The target is threonylcarbamoyl-AMP synthase from Pseudomonadota.

Target sequence: MAEIGDSIEQAVLAINHGGTVVYPTEGVFGLGCDFRNEQSVHKILKLKQRSVDKGLVLIASHVQQILPLIQPENRSDLARALKTWPGHHTWIFPKSKSVPAWISGEFQTVAVRVSAHPAVKMLCDQLNSALVSTSANKSNQSTPSTIAEQTQLWGDAVDYYLDLPLGGSNQPSSIQLASNGSAIR

Starting minibinder sequence: DDEELSEADLIAKRKVKELLKEMLANPDISSKLLAAFLEENEDISLKSFNRFFRIARKELKEEKAAQ

Predicted structure:
Amino acid sequence: MAEIGDSIEQAVLAINHGGTVVYPTEGVFGLGCDFRNEQSVHKILKLKQRSVDKGLVLIASHVQQILPLIQPENRSDLARALKTWPGHHTWIFPKSKSVPAWISGEFQTVAVRVSAHPAVKMLCDQLNSALVSTSANKSNQSTPSTIAEQTQLWGDAVDYYLDLPLGGSNQPSSIQLASNGSAIR
Amino acid sequence: DDEELSEADLIAKRKVKELLKEMLANPDISSKLLAAFLEENEDISLKSFNRFFRIARKELKEEKAAQ
């Protein structure tokens, strides 16, 4: 049975038990789970009707949660991303061995972000880990902006709905290649 | 590759561990701290930095568990 509340502890418990959580970010609600749990990630991909080949973003509260996941080729690549973090900026780096194929998809890279959003910070701090981050919407649809709409959309297919405020930007993060700064979106 | 470390490598290992301690104590500026470290320590290759960062992360996790 899905739960709704403002408890970071309950959201973390759901994630640690292989569940999925709707949680707020700077822009839209995200769908998240433990990125190391293949079954949890596939649950999210099924809900979204998203191919595993497309890859997923990992969101974190501190850069030290990201560093083990990436293999920057140059110091300037890492410095470019560091100047934007914490912030609403996603950067694509070569992946380390710690990033499983169900996250990176068909790529040898991983998209990563250090968030300034208080709920994300508390989640990732308590987990001591990055999280899967994808918009909490069905394919080709807008992302519902209230928890009531989110619960109508997913029902019991999501294990916990973290009912805390969005950050207000109303847009997804920017995405750029770390290697040269080129915008993907 | 936990072979014998050069004197320079031992210094770099210590510096990276101290950086991680500072980042953990000051999480809101950890990206800024890392950026400054990389600028100030160009003699530490990115490969060595990544290696020593991984080691420091493990060591600090073990020290915290022992408290």

Every structure and every effect on binding described here is a computational prediction, not a measurement.

What happens when Pro27Asp puts an acid in place of a binder loop proline that rests against the target's His62? Predicted binding is essentially unchanged, and the starting design remains the parent on which replacements are made. Asp27 stays against His62, hydrogen bonds to it and forms a salt bridge with the target's Lys121. It also sits near the target's Asp125, so repulsion between like charges may cancel those gains.

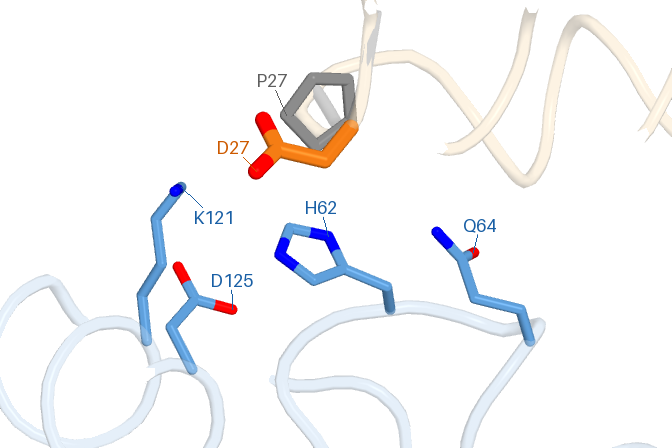
Pro27Asp, with the old side chain in gray, the new one in orange, and the target's His62, Gln64, Lys121 and Asp125 in blue. Each close-up shows one of several predicted models, with close polar atoms joined by dashes; the text counts only contacts that most of the models share.

How does the binder fare with Pro27Phe and Leu46Lys together, given that Pro27 meets the target's His62 and Leu46, in helix 3, lies against the target's Pro72, Asn74 and Arg75? This design is predicted to bind much worse and is set aside. It cannot be placed reliably on the target, so there are no new contacts to read. Lysine might be repelled by Arg75, or phenylalanine might disturb the binder's loop, but the effects cannot be separated.

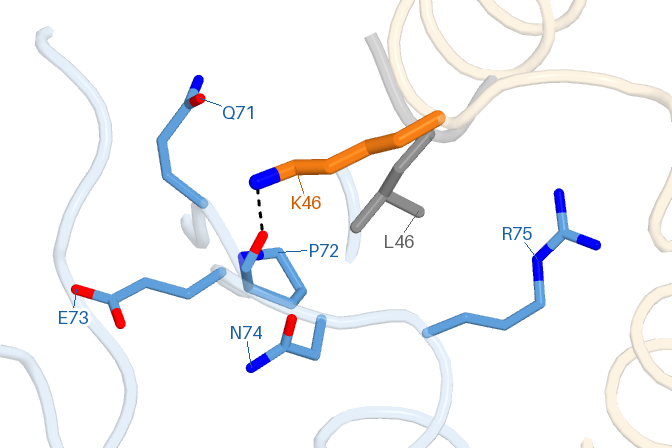
Leu46Lys beside the target's Gln71, Pro72, Glu73, Asn74 and Arg75.

What if that same leucine, lying along the target's Pro72, Asn74 and Arg75, changes shape through Leu46Ile? Predicted binding is improved, and this design becomes the parent. Ile46 keeps those neighbors and adds the target's Glu73, while the binder's Pro27 gains a backbone hydrogen bond with the target's His62. Isoleucine is also hydrophobic but branches closer to the backbone, which may fit this stretch of the target more closely.

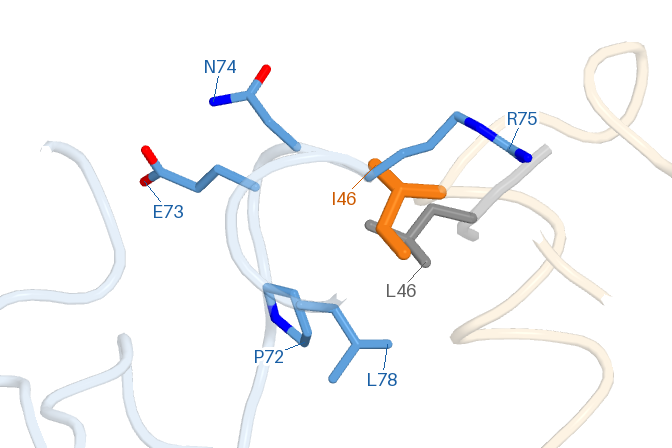
Leu46Ile with the target's Pro72, Glu73, Asn74, Arg75 and Leu78.

In binder helix 2, Leu38 presses against the target's Arg75 and Leu78 and makes a backbone hydrogen bond with Arg75. What does Leu38His do? Predicted binding is sharply reduced, and the parent stays. His38 only grazes those residues and lacks the hydrogen bond. The binder's Glu42 picks up a backbone bond to Arg75, but its Met23 loses one to the target's Gln64. A flat, polar ring is probably a poor substitute for leucine against Leu78.

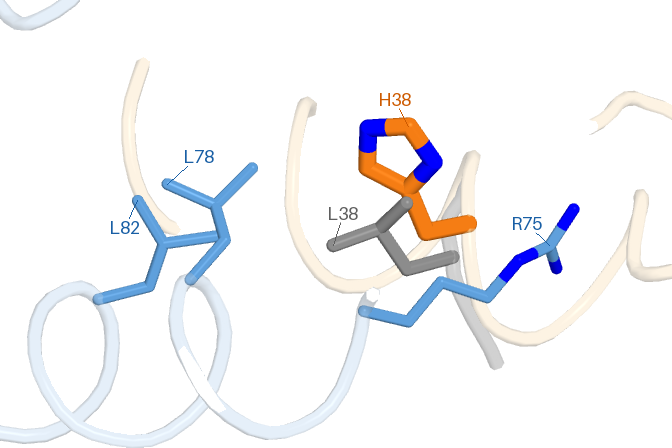
Leu38His facing the target's Arg75, Leu78 and Leu82.

The next residue in helix 2, Glu39, only brushes the target's Arg75. What follows from removing its charge with Glu39Met? The design is predicted to bind far worse and is dropped. Met39 has just as little to do with Arg75, so the contacts do not explain the loss.

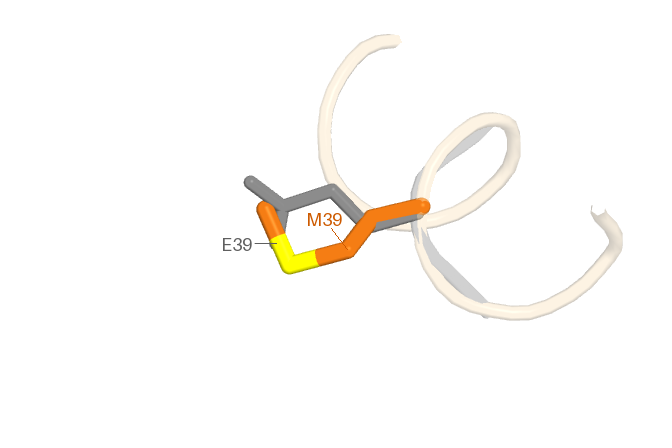
Glu39Met, with no target residue near enough to draw.

In binder helix 3, Arg57 leans on the target's Pro68. How does an aromatic ring serve there, in Arg57Phe? Predicted binding is about the same, and the parent keeps its arginine. Phe57 also leans on Pro68, while the backbone hydrogen bond between the binder's Met23 and the target's Gln64 disappears. The proline may simply need a surface to lie against, which either side chain can offer.

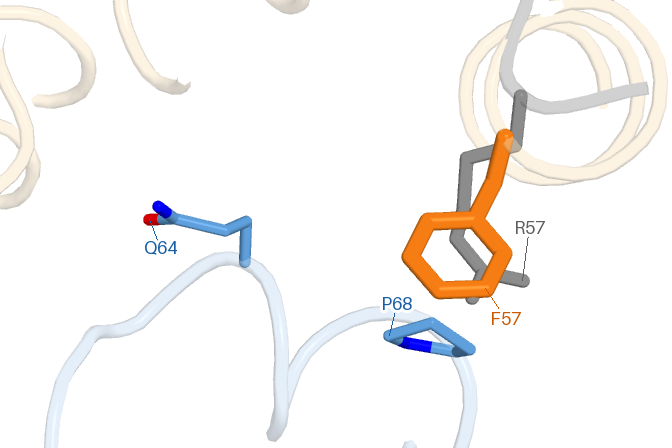
Arg57Phe near the target's Gln64 and Pro68.

What about Glu39Thr, which puts a small polar side chain where the binder's glutamate skims the target's Arg75? Predicted binding is effectively unchanged, and the replacement is not kept. Thr39 likewise makes only glancing contact with Arg75. Since threonine is uncharged too, loss of charge alone is unlikely to explain the result with methionine.

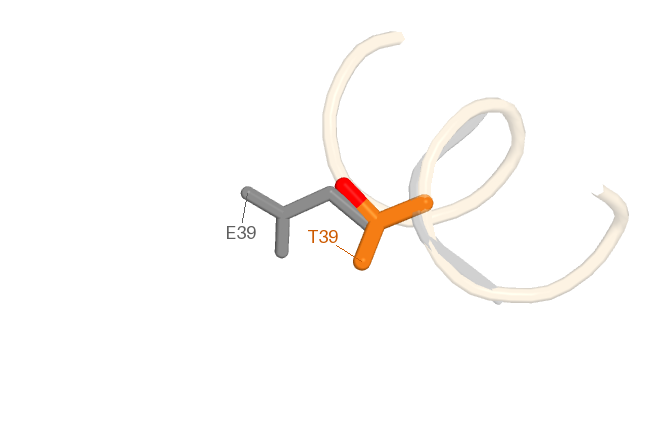
Glu39Thr, with no target residue within drawing distance.

The binder's Leu24, in helix 1, now hardly reaches the target's Gln64, while Leu38 sits against the target's Arg75 and Leu78. What comes of combining Leu24Met with Leu38Tyr? Predicted binding is greatly reduced, so neither is carried forward. Met24 remains at the fringe of Gln64. Tyr38 keeps the leucine's contacts, including the backbone hydrogen bond, and extends to the target's Leu82. However, the binder's Ile46 comes away from Arg75, and its Phe49 from the target's Leu67. The larger ring may ease helix 3 off the surface, though a role for Met24 cannot be excluded.

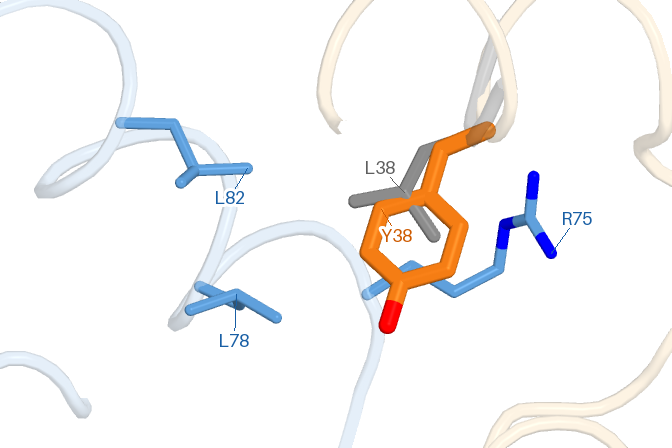
Leu38Tyr among the target's Arg75, Leu78 and Leu82.

Ser6 lies in a binder loop with no lasting target contact, and Asn50, in helix 3, hydrogen bonds to the backbone of the target's Pro72. Where do Ser6Thr and Asn50Phe lead? The design is predicted to bind better and becomes the parent, with both replacements. Thr6 still has no stable partner on the target. Phe50 gives up the hydrogen bond and settles among the target's Leu67, Ile70, Pro72 and Leu78. Meanwhile the binder's Ile46 loses contact with Pro72, and its Phe53 with the target's Gln64. Covering a hydrophobic patch could plausibly outweigh those losses, but neither replacement is tested alone, so the gain belongs to the pair.

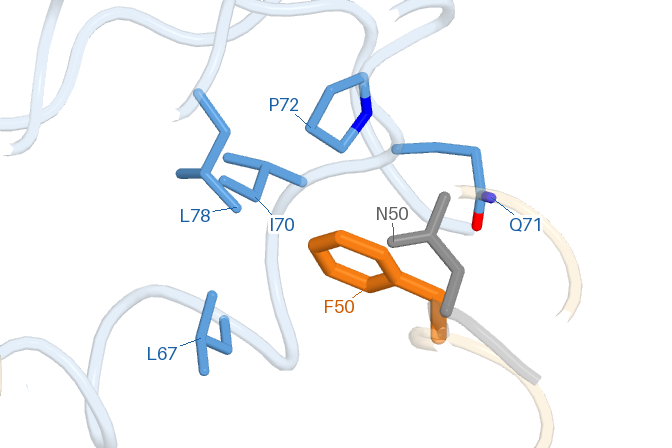
Asn50Phe with the target's Leu67, Ile70, Gln71, Pro72 and Leu78.

What is the effect of Glu42Pro, at a binder loop residue that grazes the target's Arg75, along with Ser48Val, at a helix 3 residue with no consistent target contact? Predicted binding is much the same, and the parent stands. Pro42 is still marginal to Arg75, and Val48 finds no regular partner, which suggests that neither side chain contributes much to the interface.

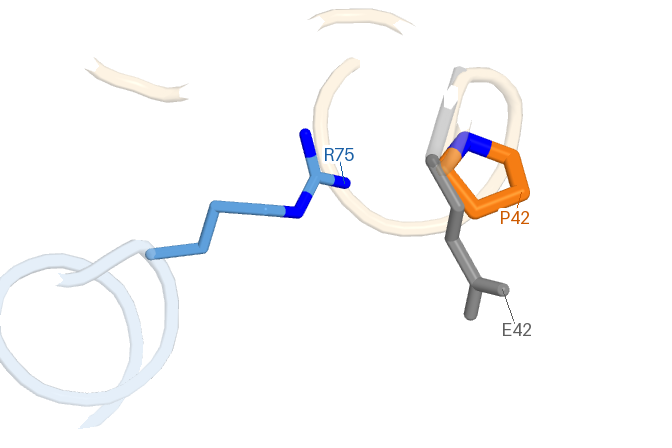
Glu42Pro next to the target's Arg75.

The binder's loop residue Asp28 forms a salt bridge with the target's Lys121. In the present parent, Leu38 rests on the target's Leu78 and keeps its backbone bond to Arg75. How do Asp28Glu and Leu38Tyr perform together? The design is predicted to bind worse and is discarded. Glu28 has the same charge but loses the salt bridge, perhaps because its extra length misplaces the acid group. Tyr38 retains the backbone bond and lies against Arg75 and Leu78. Both designs containing Tyr38 lose ground, which casts suspicion on it, although each carries another replacement.

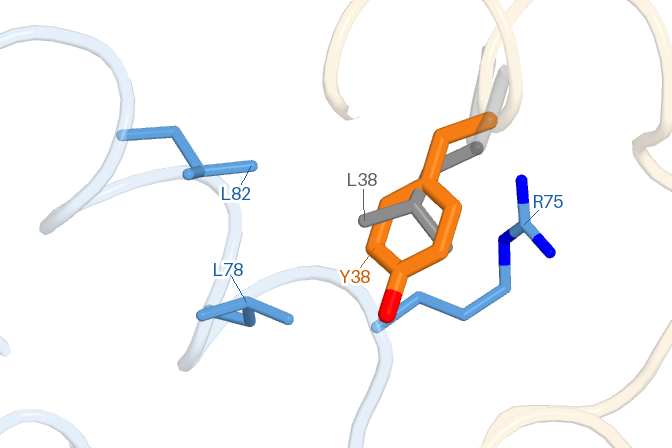
Leu38Tyr alongside the target's Arg75, Leu78 and Leu82.

What does Glu42Pro do by itself, at that point of faint contact with the target's Arg75? Predicted binding is practically unchanged, and the parent is retained. The proline touches Arg75 as lightly as the glutamate does. This binder loop apparently accepts a more rigid, uncharged residue without profiting from it.

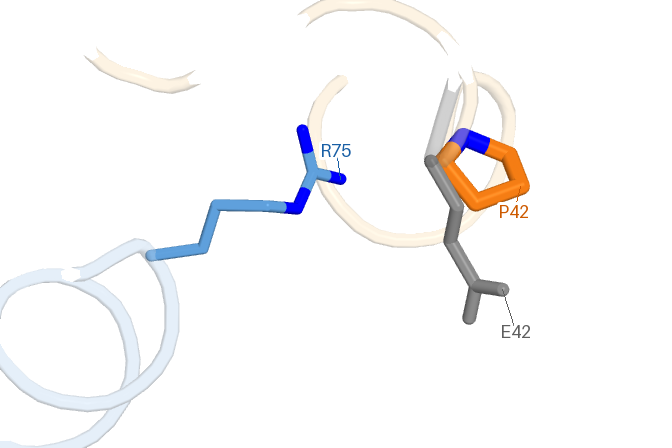
Glu42Pro and the target's Arg75.

In binder helix 1, Met23 lies against the target's Gln64 and makes a backbone hydrogen bond with it. How does Met23His compare? It is predicted to bind much worse, so methionine stays. His23 still touches Gln64 and hydrogen bonds to it, but the backbone bond is gone, as is the one between the binder's Asn41 and the target's Arg75. A rigid polar ring in place of a flexible hydrophobic chain may shift how the whole binder sits.

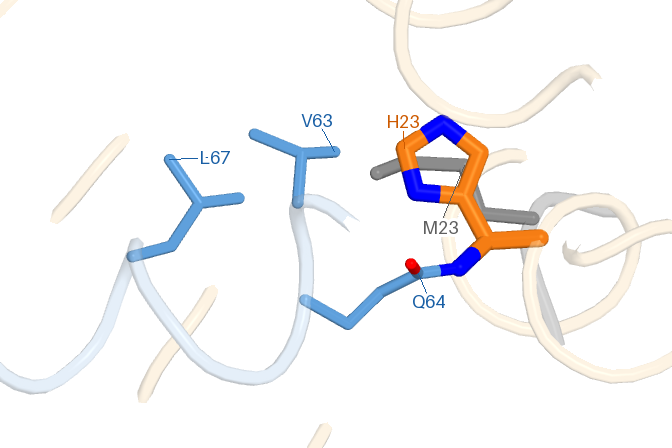
Met23His near the target's Val63, Gln64 and Leu67.

What happens with Leu38Arg, which brings a long, charged side chain to where the binder's leucine meets the target's Leu78 and bonds through the backbone to Arg75? Predicted binding is severely reduced, and the parent keeps Leu38. No dependable arrangement of the complex emerges, so the new contacts are unknown. A positive charge is probably unwelcome both beside Arg75 and against the hydrophobic Leu78.

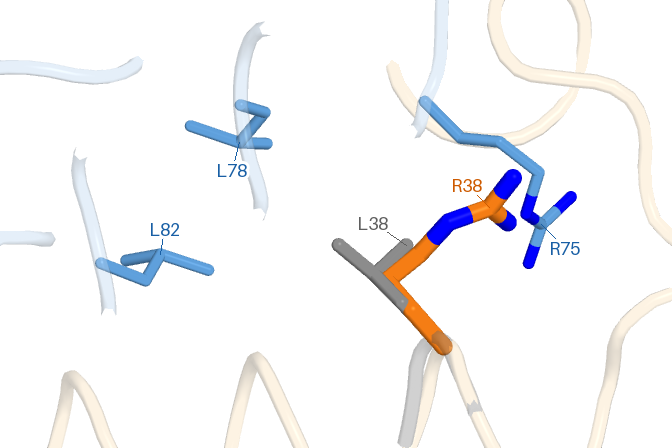
Leu38Arg, laid onto the parent's pose, with the target's Arg75, Leu78 and Leu82.

Neither Glu3, in the binder's opening loop, nor Ala8, in helix 1, has a persistent contact with the target. What results from moving a negative charge with Glu3Ala and Ala8Glu? Predicted binding is about the same, and neither replacement is adopted. Ala3 and Glu8 also stay out of the interface, which probably explains why the exchange matters so little.

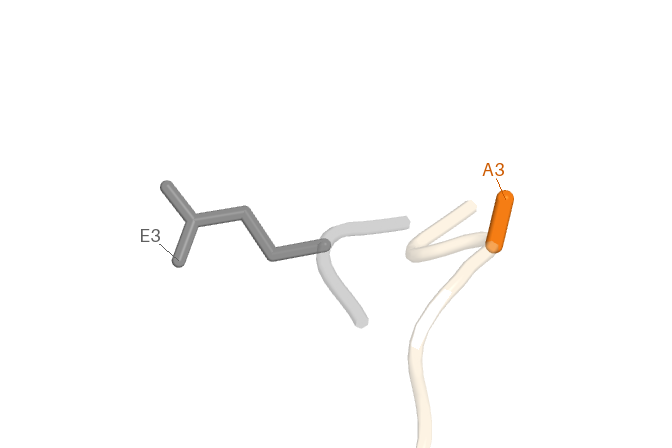
Glu3Ala, with the parent laid onto the new pose and no target residue close enough to draw.

And what of Glu3Ala alone, which removes that same unengaged acid without adding another? Predicted binding is again essentially unchanged, and the parent stays. Ala3 forms no lasting target contact, so the charge at this end of the binder seems to have little influence.

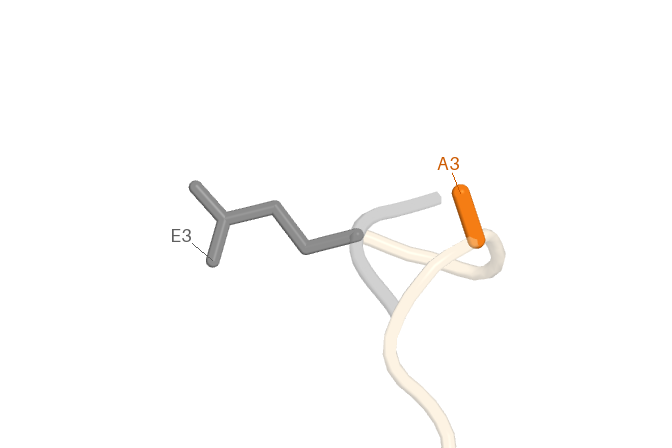
Glu3Ala, with the parent superimposed on the new pose and no target residue in drawing range.

The best design overall carries Ser6Thr, Leu46Ile and Asn50Phe. It is predicted to bind far better than the starting design, and its interface is modelled with confidence.

Its sequence: DDEELTEADLIAKRKVKELLKEMLANPDISSKLLAAFLEENEDISIKSFFRFFRIARKELKEEKAAQ

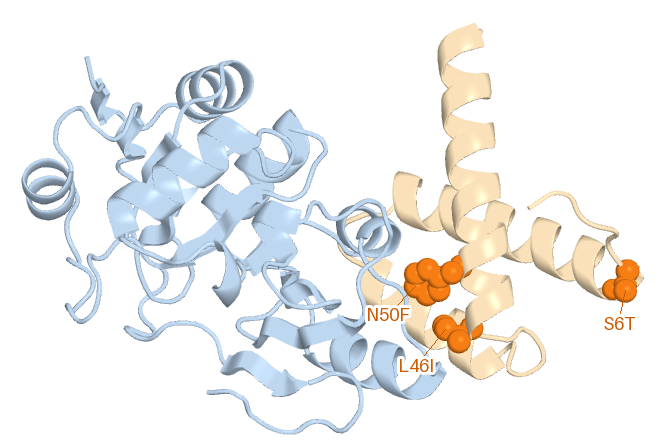
The whole final complex, with the target in pale blue, the binder in pale orange, and the side chains that differ from the start as orange spheres.

For this target, the predictions favor a hydrophobic face built from binder helices 2 and 3. On helix 2, Leu34, Ala35 and Leu38 together cover the target's Val63, Leu67, Leu78 and Leu82, and Ser31 rests on its Trp85. On helix 3, Phe49, Phe50 and Phe53 gather around the target's Leu67. Phe50, which arrives together with Thr6, also reaches the target's Ile70, Pro72 and Leu78. Binder position 46 does better with isoleucine than leucine beside the target's Asn74 and Arg75, while position 57 accepts arginine or phenylalanine against its Pro68.

Around that face, the favored design keeps a set of polar links. The target's Arg75 makes backbone hydrogen bonds with the binder's Leu38, Asn41 and Ile44, and its Gln64 bonds to the binder's Met23 and Ser30. The binder's Arg54 hydrogen bonds to the target's Ile70 backbone and Gln71, and its short acid Asp28 pairs with the target's Lys121. Either proline or aspartate serves at binder position 27, next to the target's His62.

Within the binder, the predictions favor keeping leucine at 38 and methionine at 23, and avoiding histidine at either, arginine at 38 and methionine at 39. Tyr38, Glu28, Met24, Phe27 and Lys46 call for caution, though each appears only alongside another replacement. The replacements tried at 3, 8, 42 and 48, which have little or no contact with the target, leave predicted binding about where it is.